# Side-chain changes in a nanobody designed against a Pontixanthobacter DNA repair protein

The target was a DNA repair protein from Pontixanthobacter, possibly a single domain of it.

Target sequence: MTFLTYLRERLCRGAKEHLLVIFCDRQGRYLEDAEMGWGTSHSIHLNIAQLFRRALSIDAASMVLAHNHPSGSCHPSEDDIEATRKLVSAGSLLGFEIKDHIIVTQKMAYSMRAGGQL

Starting nanobody, numbered sequentially along the chain: QVQLVESGGGLVQAGDSLTLSCAASGRTSSINAMGWFRQHPGKEREFVASIVLSYNFTYYADSVKGRFTISRDDVKNMVYLQMNSLKPEDTAVYYCAAEYAPGPAYDLDDLDYWGQGTQVTVSS

Computed backbone of the complex, before any changes:
């Protein structure tokens, strides 16, 4: 199971959006993950303070975000993009890297880093 | 579009170390991740380790955490699996796999390329 299909299996469960945050150390090694926040079928809500409280408590240096769109469209909404850019800006001030935000559906995935939104 | 060639397999004793290598060629600029899978006799292939090349994220199966390390050489388009503290249960054919993702949007059913496999045998 590759990384993207792992994310599909983890996130594409039923009709609700789920957000997965994968926290990593300075070498990019997995520390832990957590489901945080949720959204509509096309967008998610991020609690930036909660994310950084968790990151600091486990001494993480970076994170990867992933969420699903039950609608079947892997394209990020404007709200997804805005929330992600705010998180990147806050991370930059804290010396913390947001590596990517990935949207998955049953058939498709989208990388905001590869798409230039991050 | 991508070709993968594994090397480094062999026969070792329990407790030994071994390094597997995977050379990627072809359209390597569109490889998003590379990883290792293994197949025990009579069983399905199982995940071992992967590395996401664009942001250096690594992930391991629970059975190998702390013993195996995946790494890469950006210049040579090589991915390595360092296997330490080998156990007889690690005996399997090890396959290199690549997740080919040429754009920001990917079809999850069309991602994977596979090598031919290399045998690792760990005797007690």
């Amino acid at each position: 199971m590759t990384f993207l299909t792992y994310l599909r299996e983890r996130l594409c469960r039923g009709a609700k959006e789920h957000l997965l945050v994968i926290f990593c150390d300075r070498q990019g090694r997995y520390l832990e993950d957590a489901e945080m926040g949720w959204g509509t079928s096309h967008s998610i809500h991020l609690n930036i303070a909660q994310l950084f409280r968790r990151a600091l408590s486990i001494d993480a240096a970076s994170m990867v975000l992933a969420h699903n769109h039950p609608s079947g469209s892997c394209h990020p909404s404007e709200d997804d993009i805005e929330a992600t850019r705010k998180l990147v800006s806050a991370g930059s001030l804290l010396g913390f890297e947001i590596k990517d935000h990935i949207i998955v559906t049953q058939k498709m995935a989208y990388s905001m880093r590869a798409g230039g939104q991050l | 579009q991508v070709q993968l060639v594994e090397s480094g397999g062999g026969l070792v004793q329990a407790g030994d170390s071994l390094t597997l290598s995977c050379a990627a060629s072809g359209r390597t600029s569109s490889i998003n991740a590379m990883g290792w899978f293994r197949q025990h006799p009579g069983k399905e292939r199982e995940f071992v380790a992967s590395i996401v090349l664009s942001y250096n994220f690594t992930y391991y199966a629970d059975s190998v955490k702390g013993r195996f390390t995946i790494s890469r050489d950006d210049v040579k388009n090589m991915v390595y699996l360092q296997m330490n503290s080998l156990k007889p249960e690690d005996t399997a054919v090890y396959y290199c796999a690549a997740e080919y993702a040429p754009g920001p949007a990917y079809d999850l059913d069309d991602l994977d390329y596979w090598g031919q496999g290399t045998q690792v045998t760990v005797s007690s």

All structures and outcomes described here were computed, and none was measured experimentally.

## P104I and Y106R

The first candidate combined P104I and Y106R in CDR3, and predicted binding was weaker than for the starting design, which remained the parent. The binder's P104 had rested against target Y110, A114 and G115, with a backbone hydrogen bond to S111; isoleucine kept only Y110. Arginine preserved the backbone bond to target A109 but lost the tyrosine's packing on L4, A109 and S111. Either loss could have contributed.

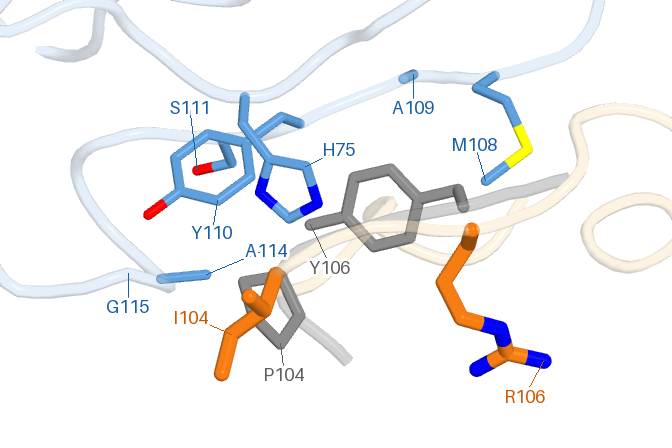
P104I and Y106R near target A109, Y110 and S111, with old side chains gray, new ones orange and target residues blue. Throughout, dashed lines are the polar contacts of just the one model drawn; the description keeps to bonds found in a majority of the models.

## A105Q and Y106I

Pairing A105Q with Y106I in CDR3 was predicted to strengthen binding, and this candidate became the parent. Glutamine reached target C74 and M108, which alanine had only grazed. Isoleucine made fewer contacts than tyrosine but kept a nonpolar surface against target L4 and the backbone bond to A109. The credit could not be divided between them.

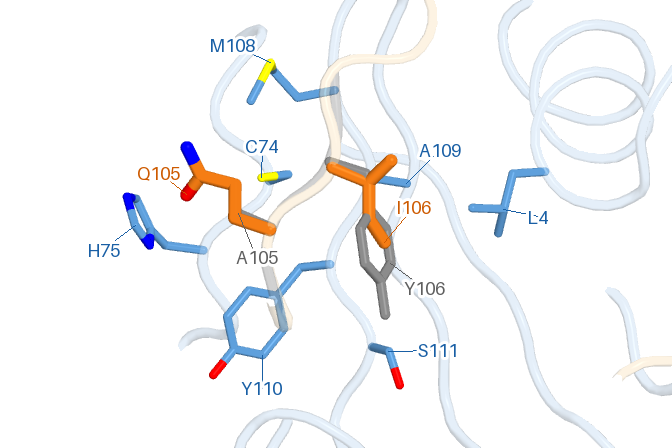
A105Q and Y106I beside target L4, C74, M108 and A109.

## P104I

With P104I alone, predicted affinity was much lower, and the parent was retained. No reliable complex was modelled. A side chain branched next to the backbone may have suited this part of CDR3 poorly, where proline had paired with the target strand at S111.

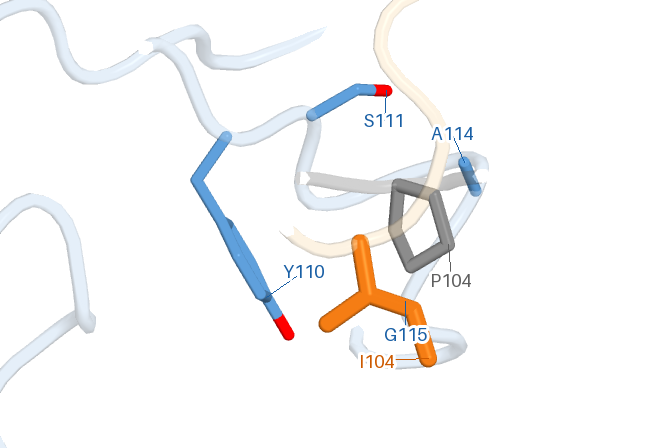
P104I with target Y110, S111, A114 and G115.

## Y55D and P104L

The candidate carrying Y55D in CDR2 and P104L in CDR3 greatly underperformed the parent in silico and was discarded. Its placement on the target was uncertain. The binder's Y55 had lain against target V64, K99, D100 and R113. Aspartate may have been too short to cover that surface and been repelled by D100, although P104L could also have contributed.

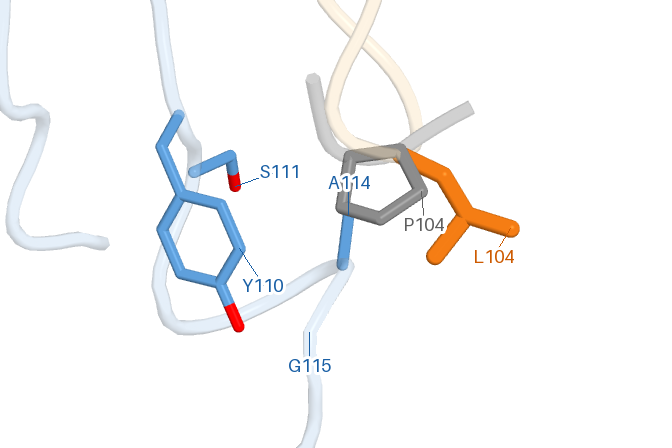
P104L with target Y110, S111, A114 and G115.

## F57L and L108G

Together, F57L in CDR2 and L108G in CDR3 left predicted binding essentially unchanged, so the parent stayed. Leucine at 57 kept target F3 and C24 but lost I22 and Y30. Glycine retained the backbone bond to target K107 while giving up all of L108's packing. The tie could have concealed opposing effects.

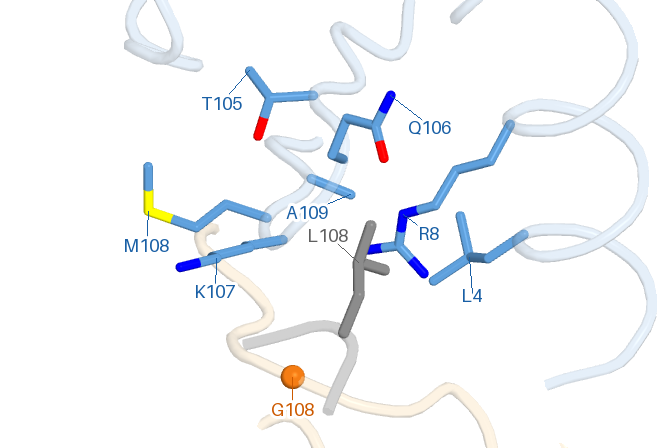
L108G amid target L4, R8, K107 and A109.

## Y55E and N56H

Y55E with N56H, both in CDR2, gave a candidate expected to be a weaker binder, and neither was kept. Glutamate touched only target K99, losing the tyrosine's contacts with V64, D100 and R113 and its backbone hydrogen bond. Histidine, like asparagine, merely brushed target Q27 and G28, so the missing ring was the likelier cause.

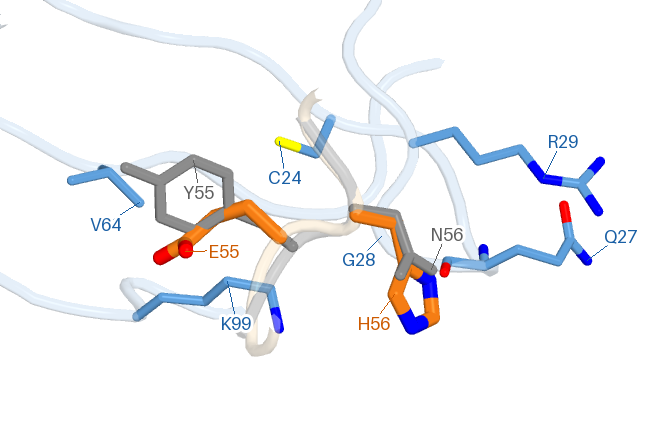
Y55E and N56H near target Q27, G28, V64 and K99, with the old binder laid onto the new pose.

## S54D and Y55N

Predicted binding was far weaker after the CDR2 changes S54D and Y55N, and both were dropped. Aspartate might have paired with target R113, which serine had barely reached, but no dependable pose emerged. The result again suggested a need for tyrosine's broad surface, without isolating it.

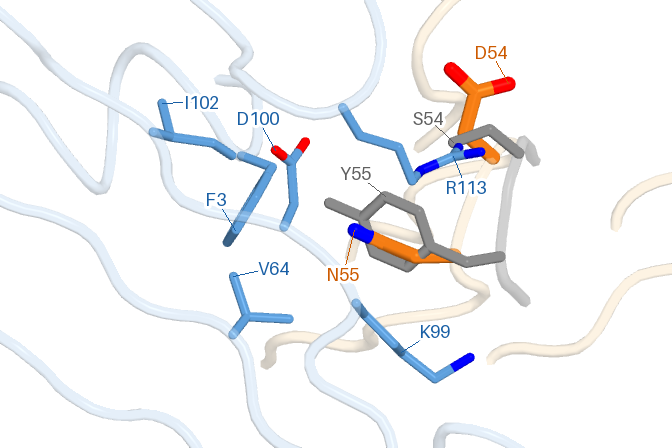
S54D and Y55N near target V64, K99, D100 and R113.

## I106N

The single CDR3 change I106N lowered predicted affinity and was not adopted. Asparagine lost both the packing on target L4 and the backbone bond to A109, while the binder's P104 came away from Y110, S111 and A114. A nonpolar side chain here probably helped hold the loop along the target strand.

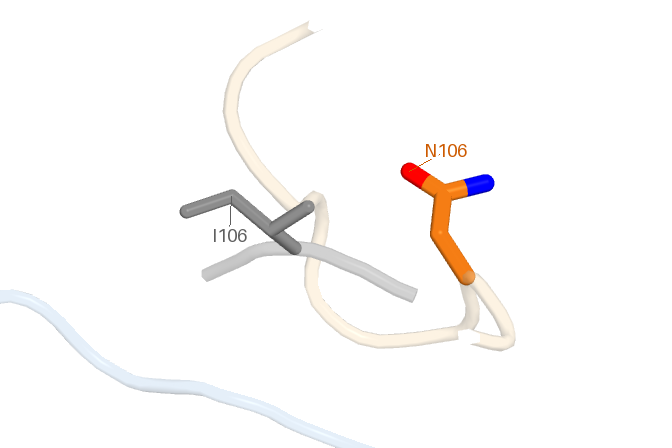
I106N, with the old binder laid onto the new pose and no target residue close enough to draw.

## F57L

On its own, F57L was predicted to strengthen binding greatly and was carried forward. Leucine contacted target F3, C24 and Y30, losing only I22. Elsewhere, binder Y55 gained packing on F3, N56 bonded to the backbone of Q27, and D112 bonded to T2. The smaller side chain may have let CDR2 settle more favorably. Since the earlier F57L and L108G pair had only tied the same parent, glycine had apparently cancelled this gain.

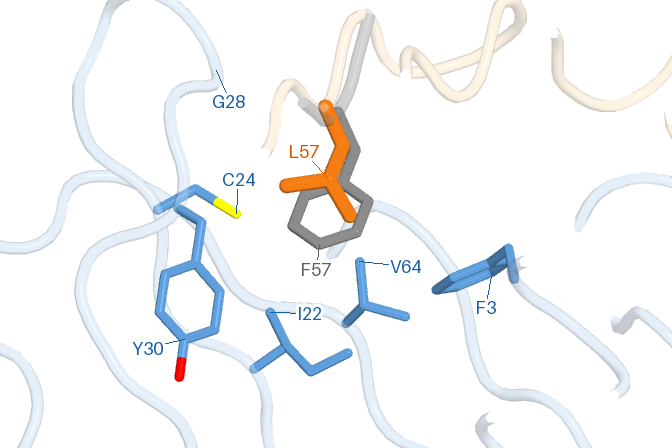
F57L among target F3, I22, C24 and Y30.

## N32D and Q105H

Combining N32D in CDR1 with Q105H in CDR3 weakened predicted binding, leaving the parent in place. Aspartate lost the asparagine's marginal contact with target F3 and L4. Glutamine had packed against target C74 and M108 and bonded to H75, whereas histidine only skimmed M108. Neither change was tested alone.

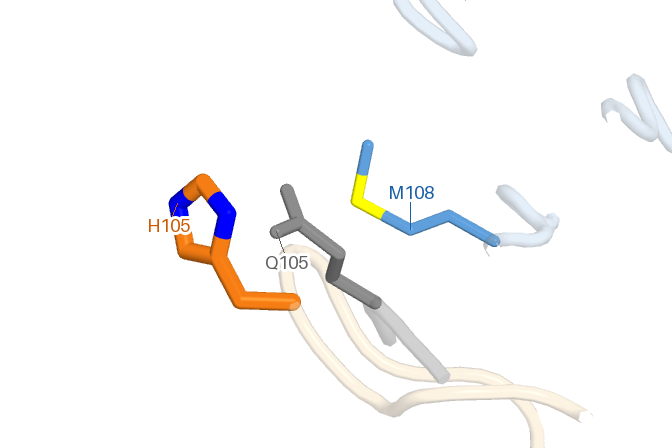
Q105H beside target M108, with the old binder laid onto the new pose.

## L108A

L108A in CDR3 was expected to give a much weaker binder and was set aside. Leucine had filled the space among target L4, R8, K107, M108 and A109. Alanine kept only K107, including the backbone bond. As with glycine, that bond seemed unable to compensate for the lost packing.

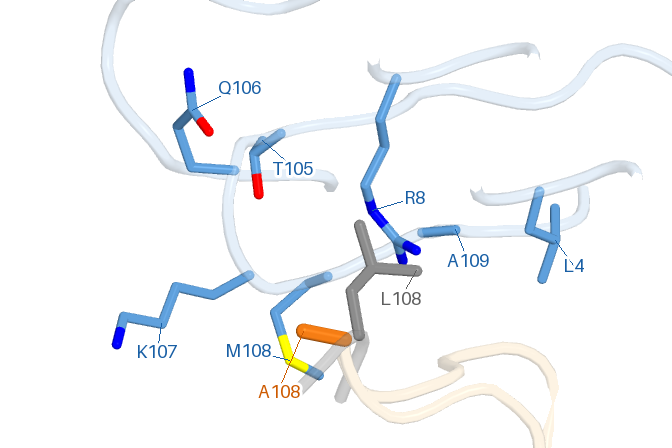
L108A amid target L4, R8, K107 and A109.

## P104L

P104L alone made no appreciable difference to predicted affinity, and proline was kept. Leucine touched only target A114 and lacked the backbone bond to S111, so the contacts did not explain its tolerance. The result pointed toward Y55D as the main liability in their earlier pairing, although the parent had since changed.

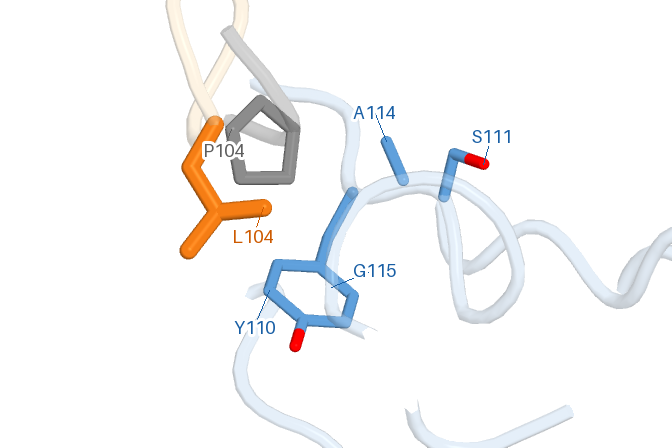
P104L with target Y110, S111, A114 and G115.

## S54A and D107P

With S54A in CDR2 and D107P in CDR3, the candidate outperformed the parent in silico and replaced it. Alanine packed against target R113, where serine had made a backbone hydrogen bond. Proline kept the aspartate's contact with target M108 and may have stiffened the loop. The pair prevailed despite losing the salt bridge between binder D109 and target R8.

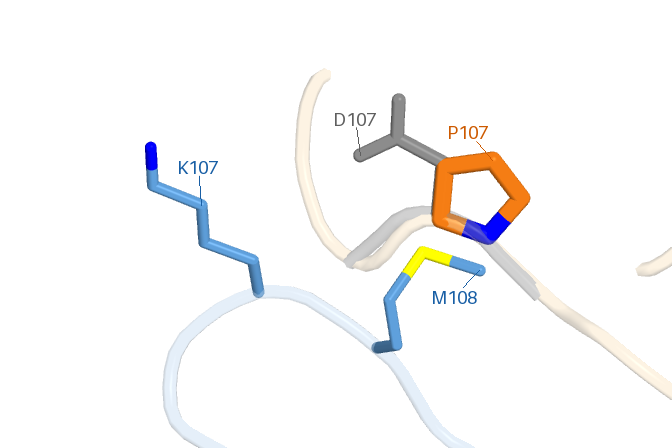
D107P beside target K107 and M108.

## E99D and P107V

Predicted affinity was far lower with the CDR3 changes E99D and P107V, so neither was retained. Glutamate had bonded to target T2 and to the backbone of F3 and L4, at the start of a helix where a negative charge is generally favorable. The shorter aspartate bonded instead to the backbone of M1 and T2. Valine also largely lost contact with target M108, leaving two plausible causes.

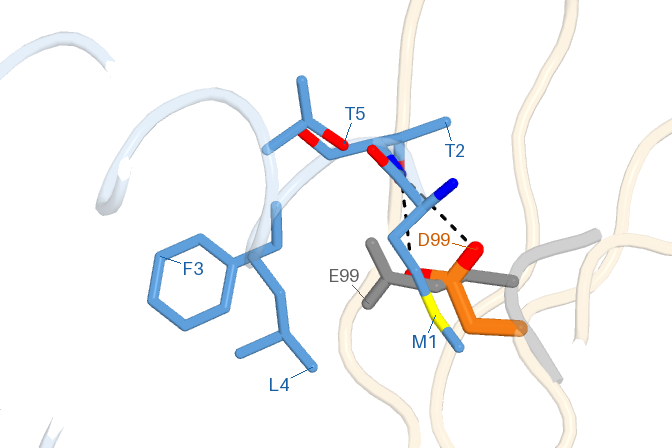
E99D alongside target M1, T2, F3 and L4.

## L108I

L108I in CDR3 was predicted to weaken binding sharply, and the parent stood. Isoleucine kept all of leucine's partners and added target V104, so its own contacts did not explain the result. Binder E99 lost packing on target T2 and F3, and L111 on L4, suggesting that shape mattered here as well as size.

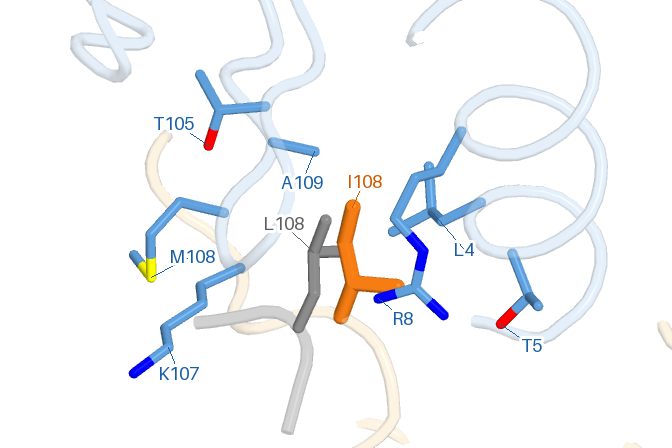
L108I amid target L4, R8, K107 and A109.

## L57M and P104Y

The candidate with L57M in CDR2 and P104Y in CDR3 performed about as well as the parent in silico and did not replace it. Methionine kept target C24 and exchanged I22 and Y30 for F3. Tyrosine reproduced proline's contacts, including the backbone bond to target S111, suggesting room for a large side chain.

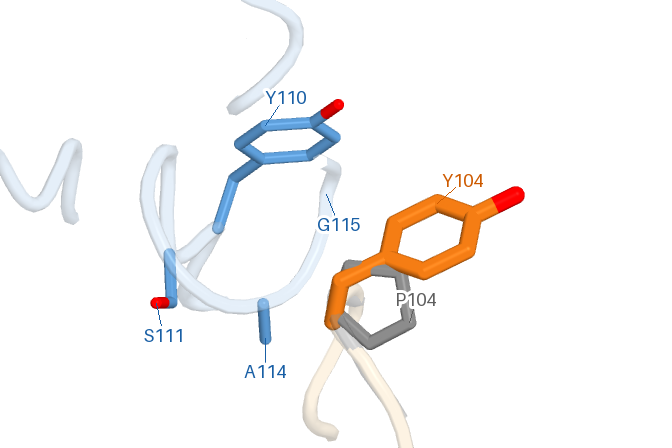
P104Y with target Y110, S111, A114 and G115.

## Q105I

After Q105I in CDR3, predicted binding was comparable, and glutamine stayed. Isoleucine preserved the packing on target Y110 and added H75, so the glutamine's amide appeared dispensable in this parent.

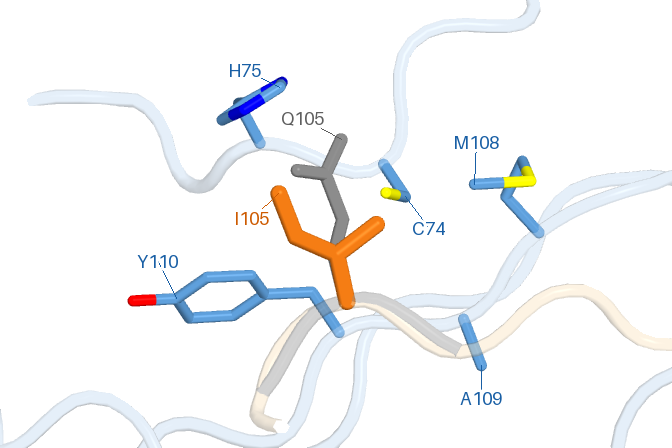
Q105I near target H75, M108 and Y110.

## The final design and the target's preferences

The best design carried S54A, F57L, A105Q, Y106I and D107P, and its predicted binding was far stronger than that of the starting nanobody.

Final sequence: QVQLVESGGGLVQAGDSLTLSCAASGRTSSINAMGWFRQHPGKEREFVASIVLAYNLTYYADSVKGRFTISRDDVKNMVYLQMNSLKPEDTAVYYCAAEYAPGPQIPLDDLDYWGQGTQVTVSS

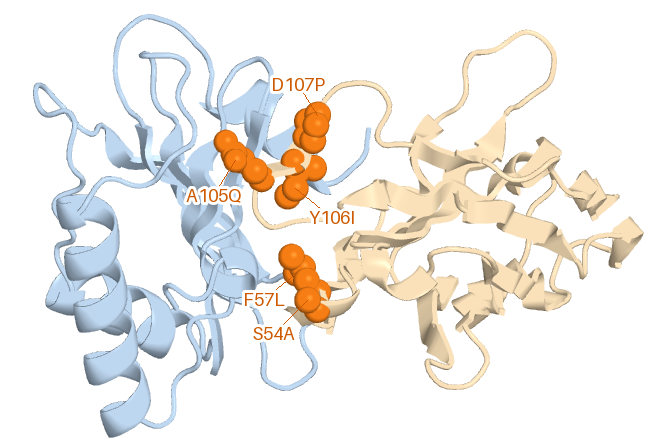
The final complex, with the target pale blue, the binder pale orange and side chains that differ from the start as orange spheres.

The predictions favored a CDR3 that paired its backbone with target K107, A109 and S111 while covering L4 with nonpolar side chains. Binder position 108 was best served by leucine, with glycine, alanine and even isoleucine disfavored. Position 106 suited isoleucine better than asparagine. Position 104 accepted proline, leucine and, in a paired change, tyrosine, but apparently not the branching of isoleucine. Position 105 took glutamine or isoleucine. Glutamate at 99 probably supplied the reach needed for the backbone of target F3 and L4.

In CDR2, the predictions favored leucine over phenylalanine at 57, against target C24 and Y30, and tyrosine at 55, across target V64, K99 and D100. Every candidate with an acid or amide at 55 fared worse, though each carried a second change. Alanine at 54 and proline at 107 were favored as a pair. Overall, the modelled interface rewarded well-fitted packing around backbone hydrogen bonds, and polar replacements at binder positions 55 and 106 were best avoided.